The target was CyaY, a bacterial iron-sulfur cluster assembly protein. Its site lay across a set of beta strands and their adjoining loops, where exposed isoleucines and a tryptophan sat among polar and charged side chains.

Target sequence: MNSSEFNQKIDDTLLVIEDAIEALIQETDMDLDYETSSGILTISLGAGGKLILNRQAPVQQLWLAAKSGGYHLDWKNDDWYSDRDHESLHDLFNRVFTEQTGIKANFQFDY

Starting minibinder, 80 residues: GPVLVLNFNEQVVFDLNDPEEKELADQAVEVAREYLTDEEVDEVLAAPENMAAMGEKDGITLVLERRKNNRLTIMLLPKR

Computed backbone of the complex, before any changes:
Amino acid sequence: MNSSEFNQKIDDTLLVIEDAIEALIQETDMDLDYETSSGILTISLGAGGKLILNRQAPVQQLWLAAKSGGYHLDWKNDDWYSDRDHESLHDLFNRVFTEQTGIKANFQFDY
Amino acid sequence: GPVLVLNFNEQVVFDLNDPEEKELADQAVEVAREYLTDEEVDEVLAAPENMAAMGEKDGITLVLERRKNNRLTIMLLPKR
């Protein structure tokens, strides 16, 4: 994947996640917020802390920082995938969101 | 010796196998202790890879991460 394609896929992915968080903010009373600054998406989970997503352009990876650790995902087979954990971004994001908020997450991402 | 400079919204990566970068990383760790407990910092430093901690002070968020190949990263995010 060339740099332009990578950056577009990251931009699309971050927008999908932002839209999903915005929908949850509108539909619930959860103490949630989000902000994108300099290409870094920060999701504030109130007492649950934060989730942070950033691109890692030199290695063409998506990075997710959670309380449980830093996760590095490659774009494979039309999905973001963690080789270390054998886990998609969809499964990873729902898992860490649930761990940090105590509320079972069921986000559905289409990127 | 070199003096660490940290800017908001920049992820800085240190190769701990390089003595000069290790010296800067040690300065970064001291900054991180203002945001994180010593236990949190020590857990990140002891991990072989993929361990992160994040903390907040005065509205500023700090993320410290251990990566593979003996690297350490730090990032500061400004008050919203």

Every structure here was modeled, so each effect on binding should be read as a prediction rather than a measurement. Each design was built on, and compared with, the best one so far, called the reference; the starting minibinder held that role first. Target residues are marked as such, and all others belong to the binder.

## Design 1: Arg80Val

Arg80Val was tried, and binding to the target dropped, per the model. In the reference, Arg80, the last residue of the chain, formed salt bridges with target Asp33 and Glu35 and a hydrogen bond to target Ser44. With valine, the binder could not be placed reliably. A short, uncharged side chain presumably had little to offer this acidic patch.

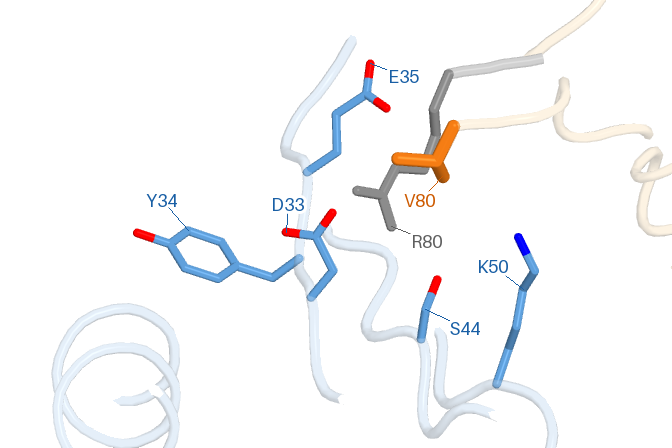
Arg80Val near target Asp33, Glu35 and Ser44, with the old side chain in gray, the new one in orange and target residues in blue. Here and below, any dashes link polar atoms that lie close in one sampled model; a bond that most other predictions lack is treated as absent in the text.

## Design 2: Arg80Pro

Predicted engagement of the target by the Arg80Pro variant waned. Again, no dependable binding arrangement emerged. Proline restricts the backbone, but its likelier shortcoming was the one it shared with valine: no positive charge to pair with target Asp33 and Glu35. Arg80 stayed.

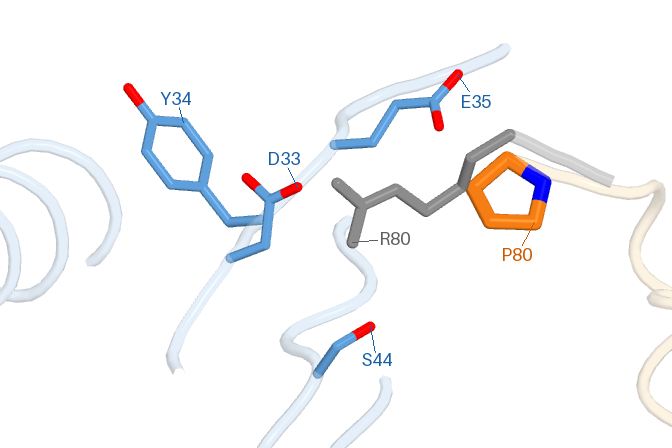
Arg80Pro beside target Asp33, Tyr34, Glu35 and Ser44.

## Design 3: Leu77Phe

The binder carrying Leu77Phe underperformed the reference in modeled binding. Leu77, on the fourth strand, had rested against target Ile40 and Ile52. Phenylalanine is also hydrophobic, but its larger, rigid ring may not have fitted between the two sheets. The variant's position was too uncertain to confirm this, and it was set aside.

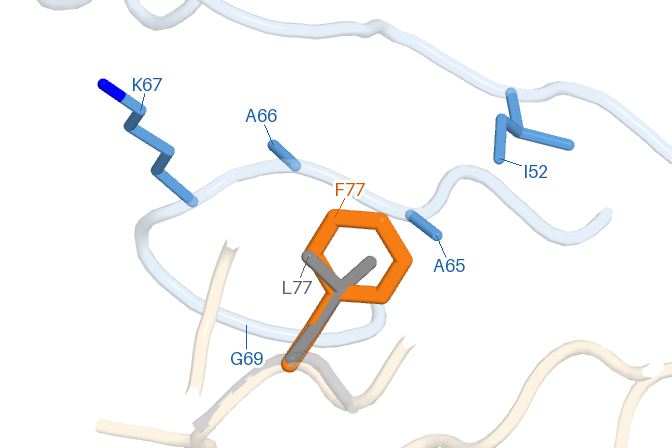
Leu77Phe with target Ile52, Ala65, Ala66, Lys67 and Gly69, the old binder overlaid on the new pose.

## Design 4: Ala52Val and Met75Leu

With Ala52Val and Met75Leu installed, the design was predicted to be a far superior binder. On the second strand, Val52 lay against target Gly69, as alanine had. On the fourth, Leu75 took over methionine's contact with target Trp63. Hydrogen bonds appeared from Asn9 to target Ser38, Gln11 to target Asn54, and Asn50 to the backbone of target Gly70, while Arg80 lost its packing against target Asp33.

Valine favors strands and may have filled the space over the glycine better, and leucine has less flexibility to lose on binding than methionine. Neither was tested alone, so the credit could not be divided. This design became the reference.

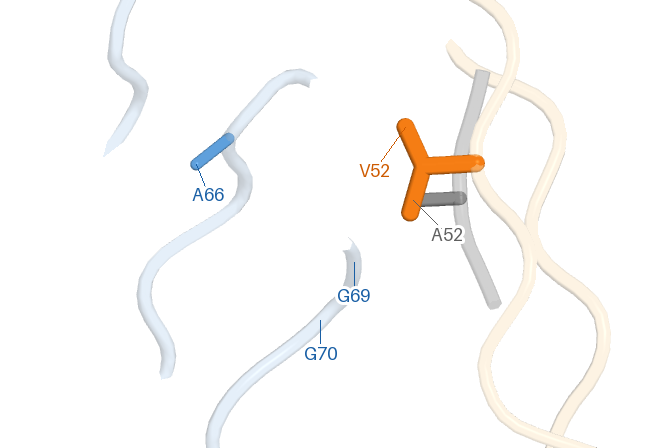
Ala52Val beside target Ala66, Gly69 and Gly70.

## Design 5: Glu30Lys

The sequence containing Glu30Lys was computed to bind about as tightly as the reference. Position 30 sat on the first helix, where neither glutamate nor lysine made lasting contact with the target. That probably explained why even a charge reversal mattered so little. It was not carried forward.

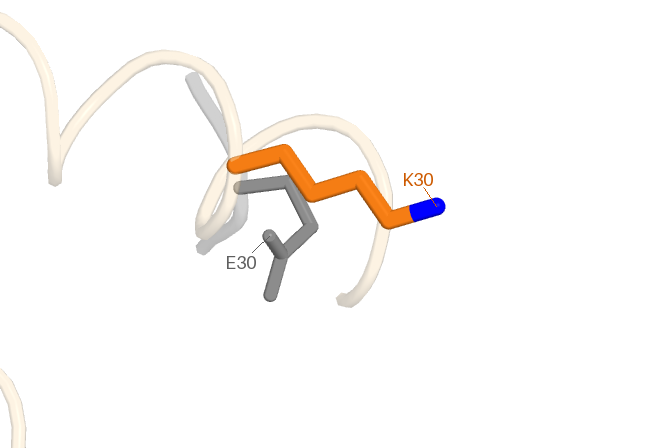
Glu30Lys, with no target residue near enough to draw.

## Design 6: Gln11Val and Arg80Lys

In the computational screen, Gln11Val with Arg80Lys was predicted to weaken binding greatly. The loop residue Gln11 had hydrogen bonded to target Asn54 and Gln56 while leaning on target Trp63; valine kept only the tryptophan contact. Lys80 preserved the salt bridge to target Asp33 but let go of target Glu35, and Glu65 gained a hydrogen bond to target His72. Each mutation removed polar contacts, so either could have contributed. Neither was kept.

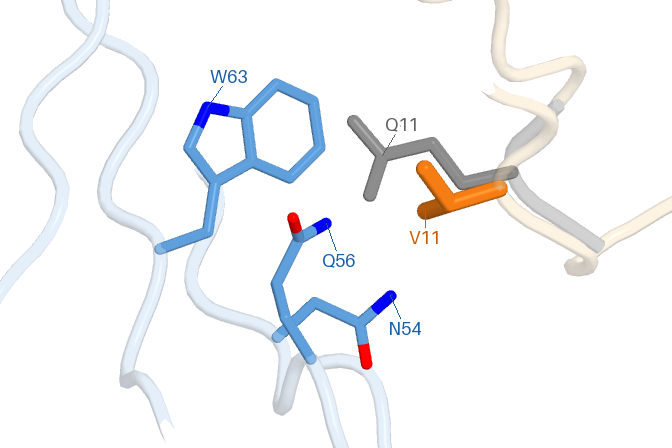
Gln11Val beside target Asn54, Gln56 and Trp63.

## Design 7: Val52Asp

When Val52Asp was tried, modeled binding fell sharply. Valine had covered target Gly69, whereas the aspartate variant found no convincing position on the target. Pressing a carboxylate against glycine would strip away its water without supplying a countercharge, a plausible reason for the loss. Val52 remained.

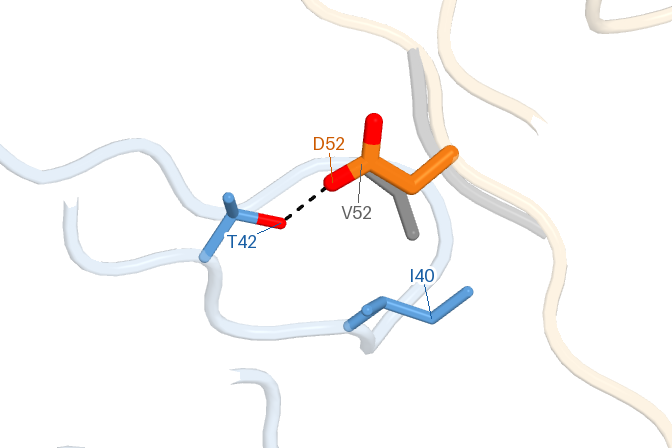
Val52Asp with target Ile40 and Thr42, the old binder overlaid on the new pose.

## Design 8: Asn9Met and Glu65Thr

For the variant with Asn9Met and Glu65Thr, predicted engagement waned severely. Asn9, in a loop, had hydrogen bonded to target Ser38. Glu65, on the third strand, had hydrogen bonded to target Trp63 and lain against it. Methionine lacks asparagine's amide and threonine lacks glutamate's reach, but without a trustworthy model of the complex the loss could not be traced to either. The pair was discarded.

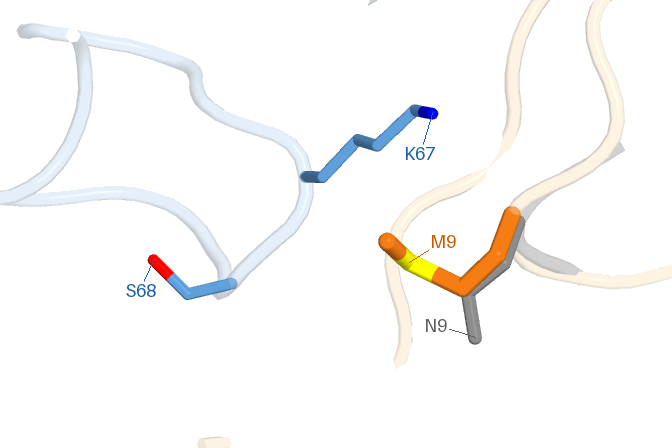
Asn9Met with target Lys67 and Ser68, the old binder overlaid on the new pose.

## Design 9: Arg67Pro and Arg80Glu

The binder carrying Arg67Pro and Arg80Glu fell short of the reference in predicted binding. Arg67, on the third strand, had hydrogen bonded to target Gln56 and His72; proline only grazed the histidine. Glu80 gave up arginine's salt bridges and merely brushed target Glu35 and Ser44. Hydrogen bonds also vanished from Asn9 to target Ser38, Gln11 to target Gln56, and Asn50 to target Arg84.

New links from Glu65 to target His72 and Lys68 to target Asp83 apparently did not compensate. A proline in a strand and an acid facing acids were both plausible causes. The reference stood.

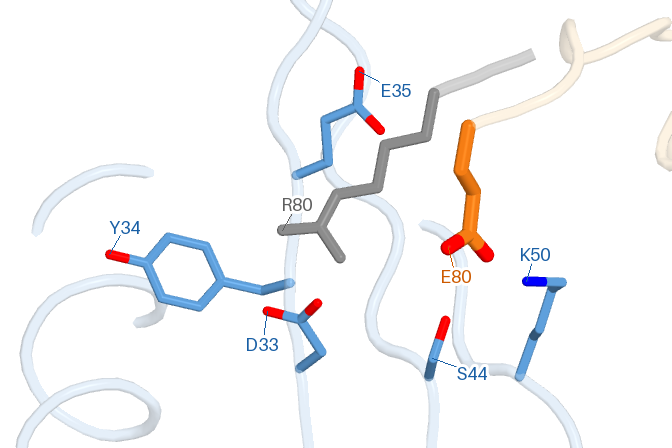
Arg80Glu near target Asp33, Glu35 and Ser44.

## Design 10: Gln11Pro

With Gln11Pro installed, the design was expected to be a far inferior binder. Proline made none of glutamine's hydrogen bonds and scarcely reached target Asn54 and Trp63. Arg67 also lost its bond to target Gln56, and Met54 traded target Ala65 for target Lys67. Either the missing amide or a stiffened loop could have been responsible, and Gln11 was retained.

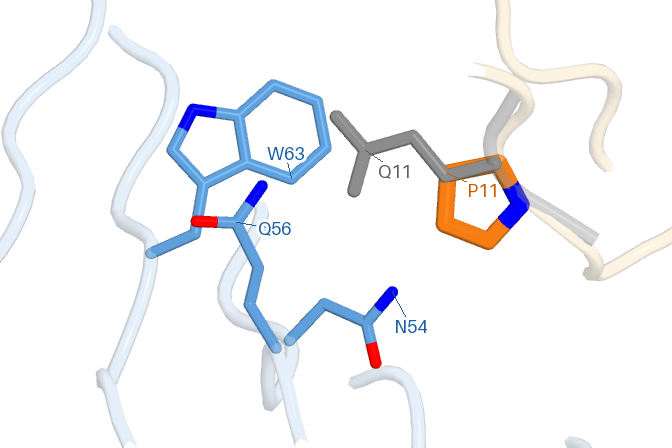
Gln11Pro beside target Asn54, Gln56 and Trp63.

## Design 11: Gln11Leu

The sequence containing Gln11Leu bound much more loosely in the model. Leucine, close to glutamine in size, still lay against target Trp63 but could not hydrogen bond to target Asn54 or Gln56. Elsewhere, Arg80 regained packing against target Asp33 and Met54 left target Ala65. Together with proline, this rejected mutation suggested that position 11 depended on its polar end.

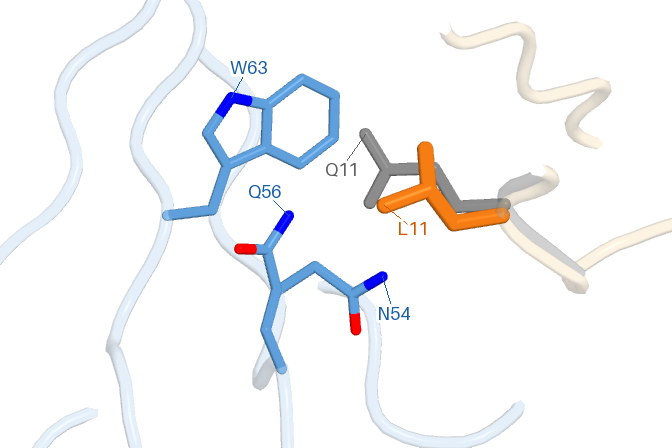
Gln11Leu beside target Asn54, Gln56 and Trp63.

## Design 12: Thr61Trp

Thr61Trp was predicted to weaken binding substantially. At this third-strand position, threonine and tryptophan alike touched target Lys50. Met54 gained contact with target Ile52 and Glu65 bonded to target His72, while Asn9 lost its hydrogen bond to target Ser38. These shifts did not explain so large a drop, though the bulky ring may have disturbed how the binder sat. Thr61 stayed.

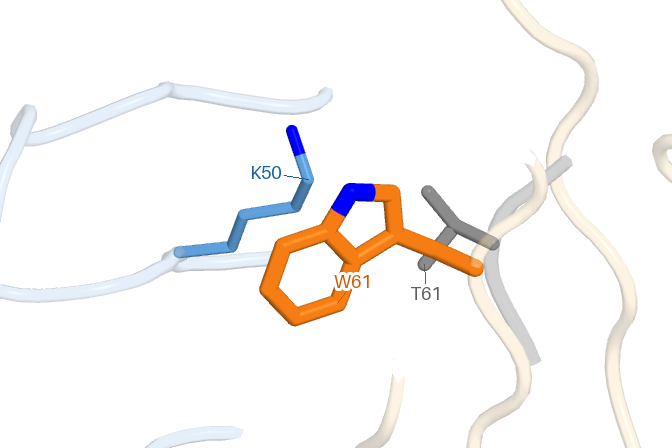
Thr61Trp beside target Lys50.

## Design 13: Gln11Glu and Val52Met

Gln11Glu and Val52Met were tried together, and binding dropped steeply, per the model. Glu11 kept the hydrogen bond to target Gln56 but lost target Asn54 and Trp63. Met52 spread beyond target Gly69 onto target Ala65 and Ala66, while Met54 lost target Ala66. The hydrogen bonds from Asn50 to target Gly70 and Arg67 to target Gln56 disappeared.

Glutamate cannot donate hydrogen bonds as glutamine does, and methionine may have crowded its neighbors. Their effects could not be separated, and neither was adopted.

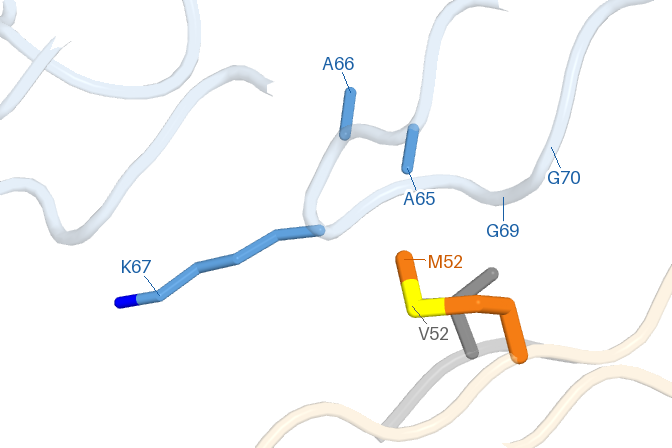
Val52Met beside target Ala65, Ala66, Gly69 and Gly70.

## Design 14: Val52Lys

Computed engagement of the target by the Val52Lys variant diminished greatly. Where valine had sat on target Gly69, lysine left the whole docking arrangement in doubt. Since aspartate had fared similarly, the position appeared to disfavor charge of either sign. The reference was unchanged.

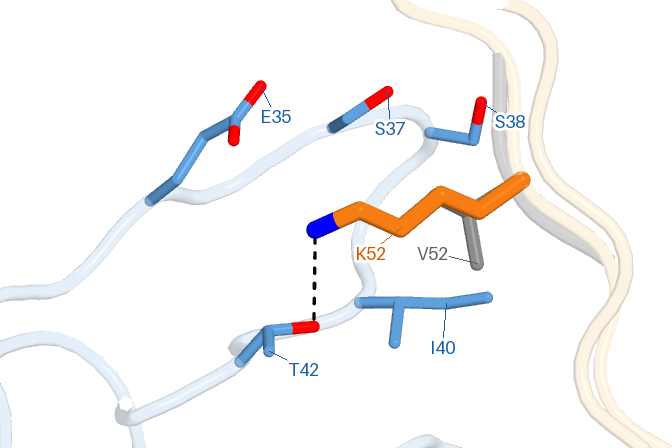
Val52Lys with target Glu35, Ser37, Ser38, Ile40 and Thr42, the old binder overlaid on the new pose.

## Design 15: Gln11Asp and Val52Ser

The binder carrying Gln11Asp and Val52Ser trailed far behind the reference in predicted binding. Its placement was too unsure for contacts to be read. Aspartate may have been too short to span target Asn54 and Gln56, and serine would offer target Gly69 less nonpolar surface than valine. Either or both could have mattered, and the pair was dropped.

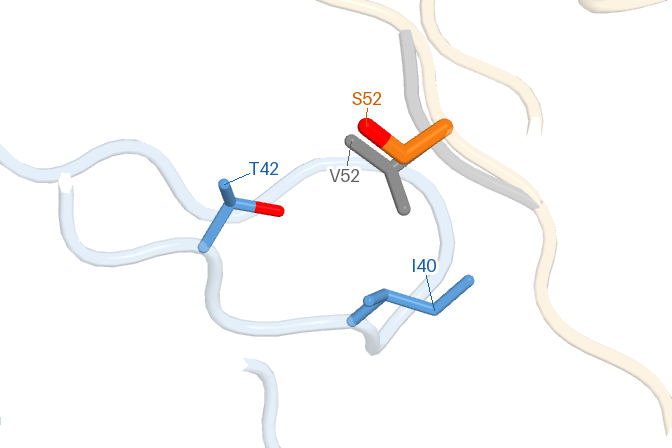
Val52Ser with target Ile40 and Thr42, the old binder overlaid on the new pose.

## Design 16: Leu77Val

With Leu77Val installed, the design was predicted to be a superior binder. Valine kept leucine's contact with target Ile40 but no longer reached target Ile52, which Met54 picked up while leaving target Ala65. Glu56 formed a salt bridge with target Lys50, and Arg80 gained a backbone hydrogen bond to target Glu35.

Valine thus ranked above leucine, and leucine above phenylalanine, suggesting that a compact side chain let the surrounding residues settle closer to the target. This design became the reference.

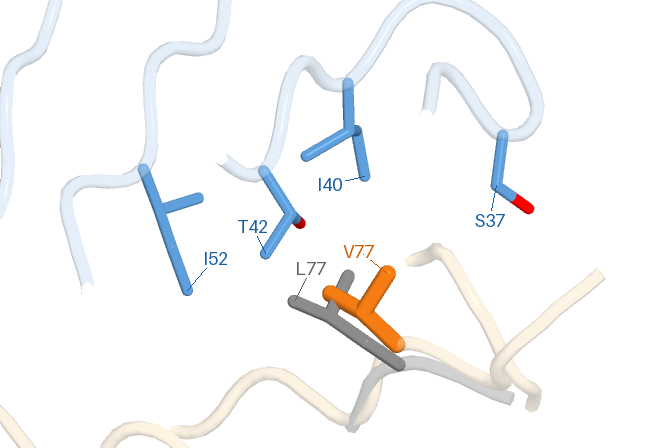
Leu77Val beside target Ser37, Ile40, Thr42 and Ile52.

## Design 17: Thr73Ser

The sequence containing Thr73Ser bound the target more tightly in the model. Neither threonine nor serine at this fourth-strand position touched the target consistently. The only contact change was that Met54 returned to target Ala65, so the benefit was probably indirect and remained largely unexplained. Ser73 was carried forward into the reference.

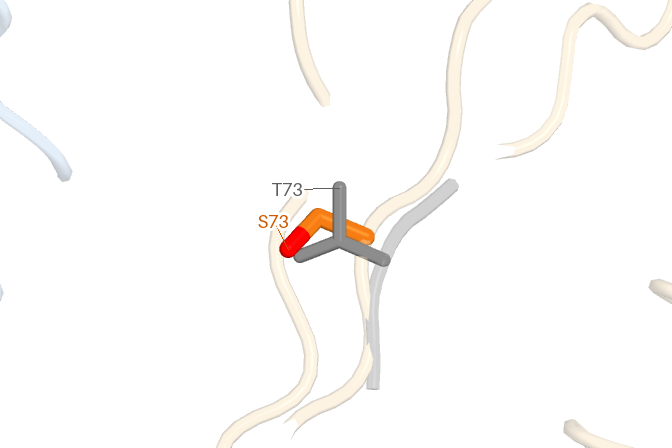
Thr73Ser, with no target residue near enough to draw.

## Design 18: Glu65Thr

In the screen, Glu65Thr alone was predicted to weaken binding greatly. In this reference, Glu65 hydrogen bonded to target Trp63 and His72 and lay along the tryptophan. The threonine variant yielded no well-defined complex, perhaps because its short side chain could not reach those rings. It was rejected, and the result suggested that Glu65Thr could have accounted for the loss in design 8, leaving the effect of Asn9Met unknown.

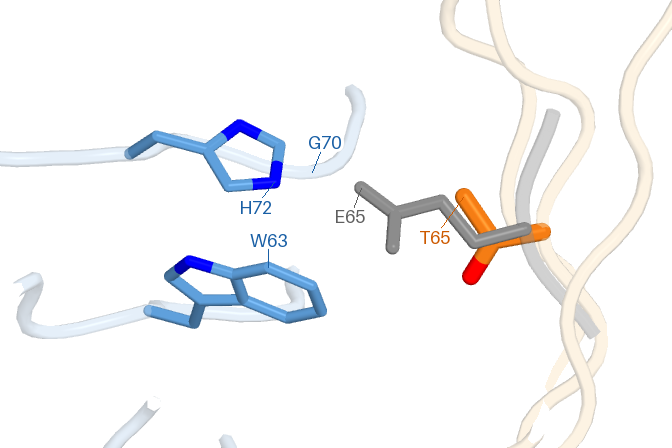
Glu65Thr beside target Trp63, Gly70 and His72.

## The best design and what the target favored

Design 17 was the best overall. It carried Ala52Val, Thr73Ser, Met75Leu and Leu77Val, had a confidently modeled interface, and was predicted to bind far better than the start.

Final sequence: GPVLVLNFNEQVVFDLNDPEEKELADQAVEVAREYLTDEEVDEVLAAPENMVAMGEKDGITLVLERRKNNRLSILLVPKR

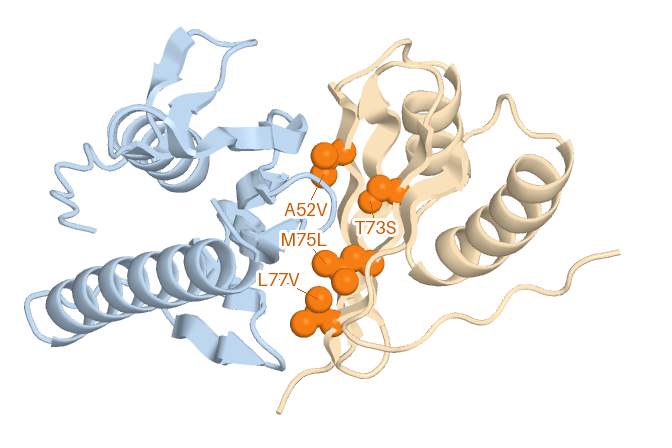
The whole final complex, with the target in pale blue, the binder in pale orange and side chains that differ from the start as orange spheres.

At the center of the site, the predictions favored nonpolar side chains of modest size. Val63 and Leu75 met target Trp63, Leu75 and Val77 met target Ile40, and Val52 covered target Gly69, with Met54 lying across target Lys50, Ile52, Ala65 and Ala66. Val52 and Leu75 were introduced only as a pair, and Met54 and Val63 were never varied.

Around that center, the predictions favored long polar side chains matched to their partners: glutamine at 11 for target Asn54 and Gln56, glutamate at 65 for target Trp63 and His72, and arginine at 80 for the acidic patch around target Glu35. Asn9, Asn50, Glu56 and Arg67 supplied further polar contacts, though none was tested alone. Serine was preferred to threonine at 73 for reasons that stayed unclear.

The changes to avoid, by these predictions, were a charge at 52, phenylalanine at 77, tryptophan at 61, loss of the amide at 11, shortening to threonine at 65, and removal of the positive charge at 80.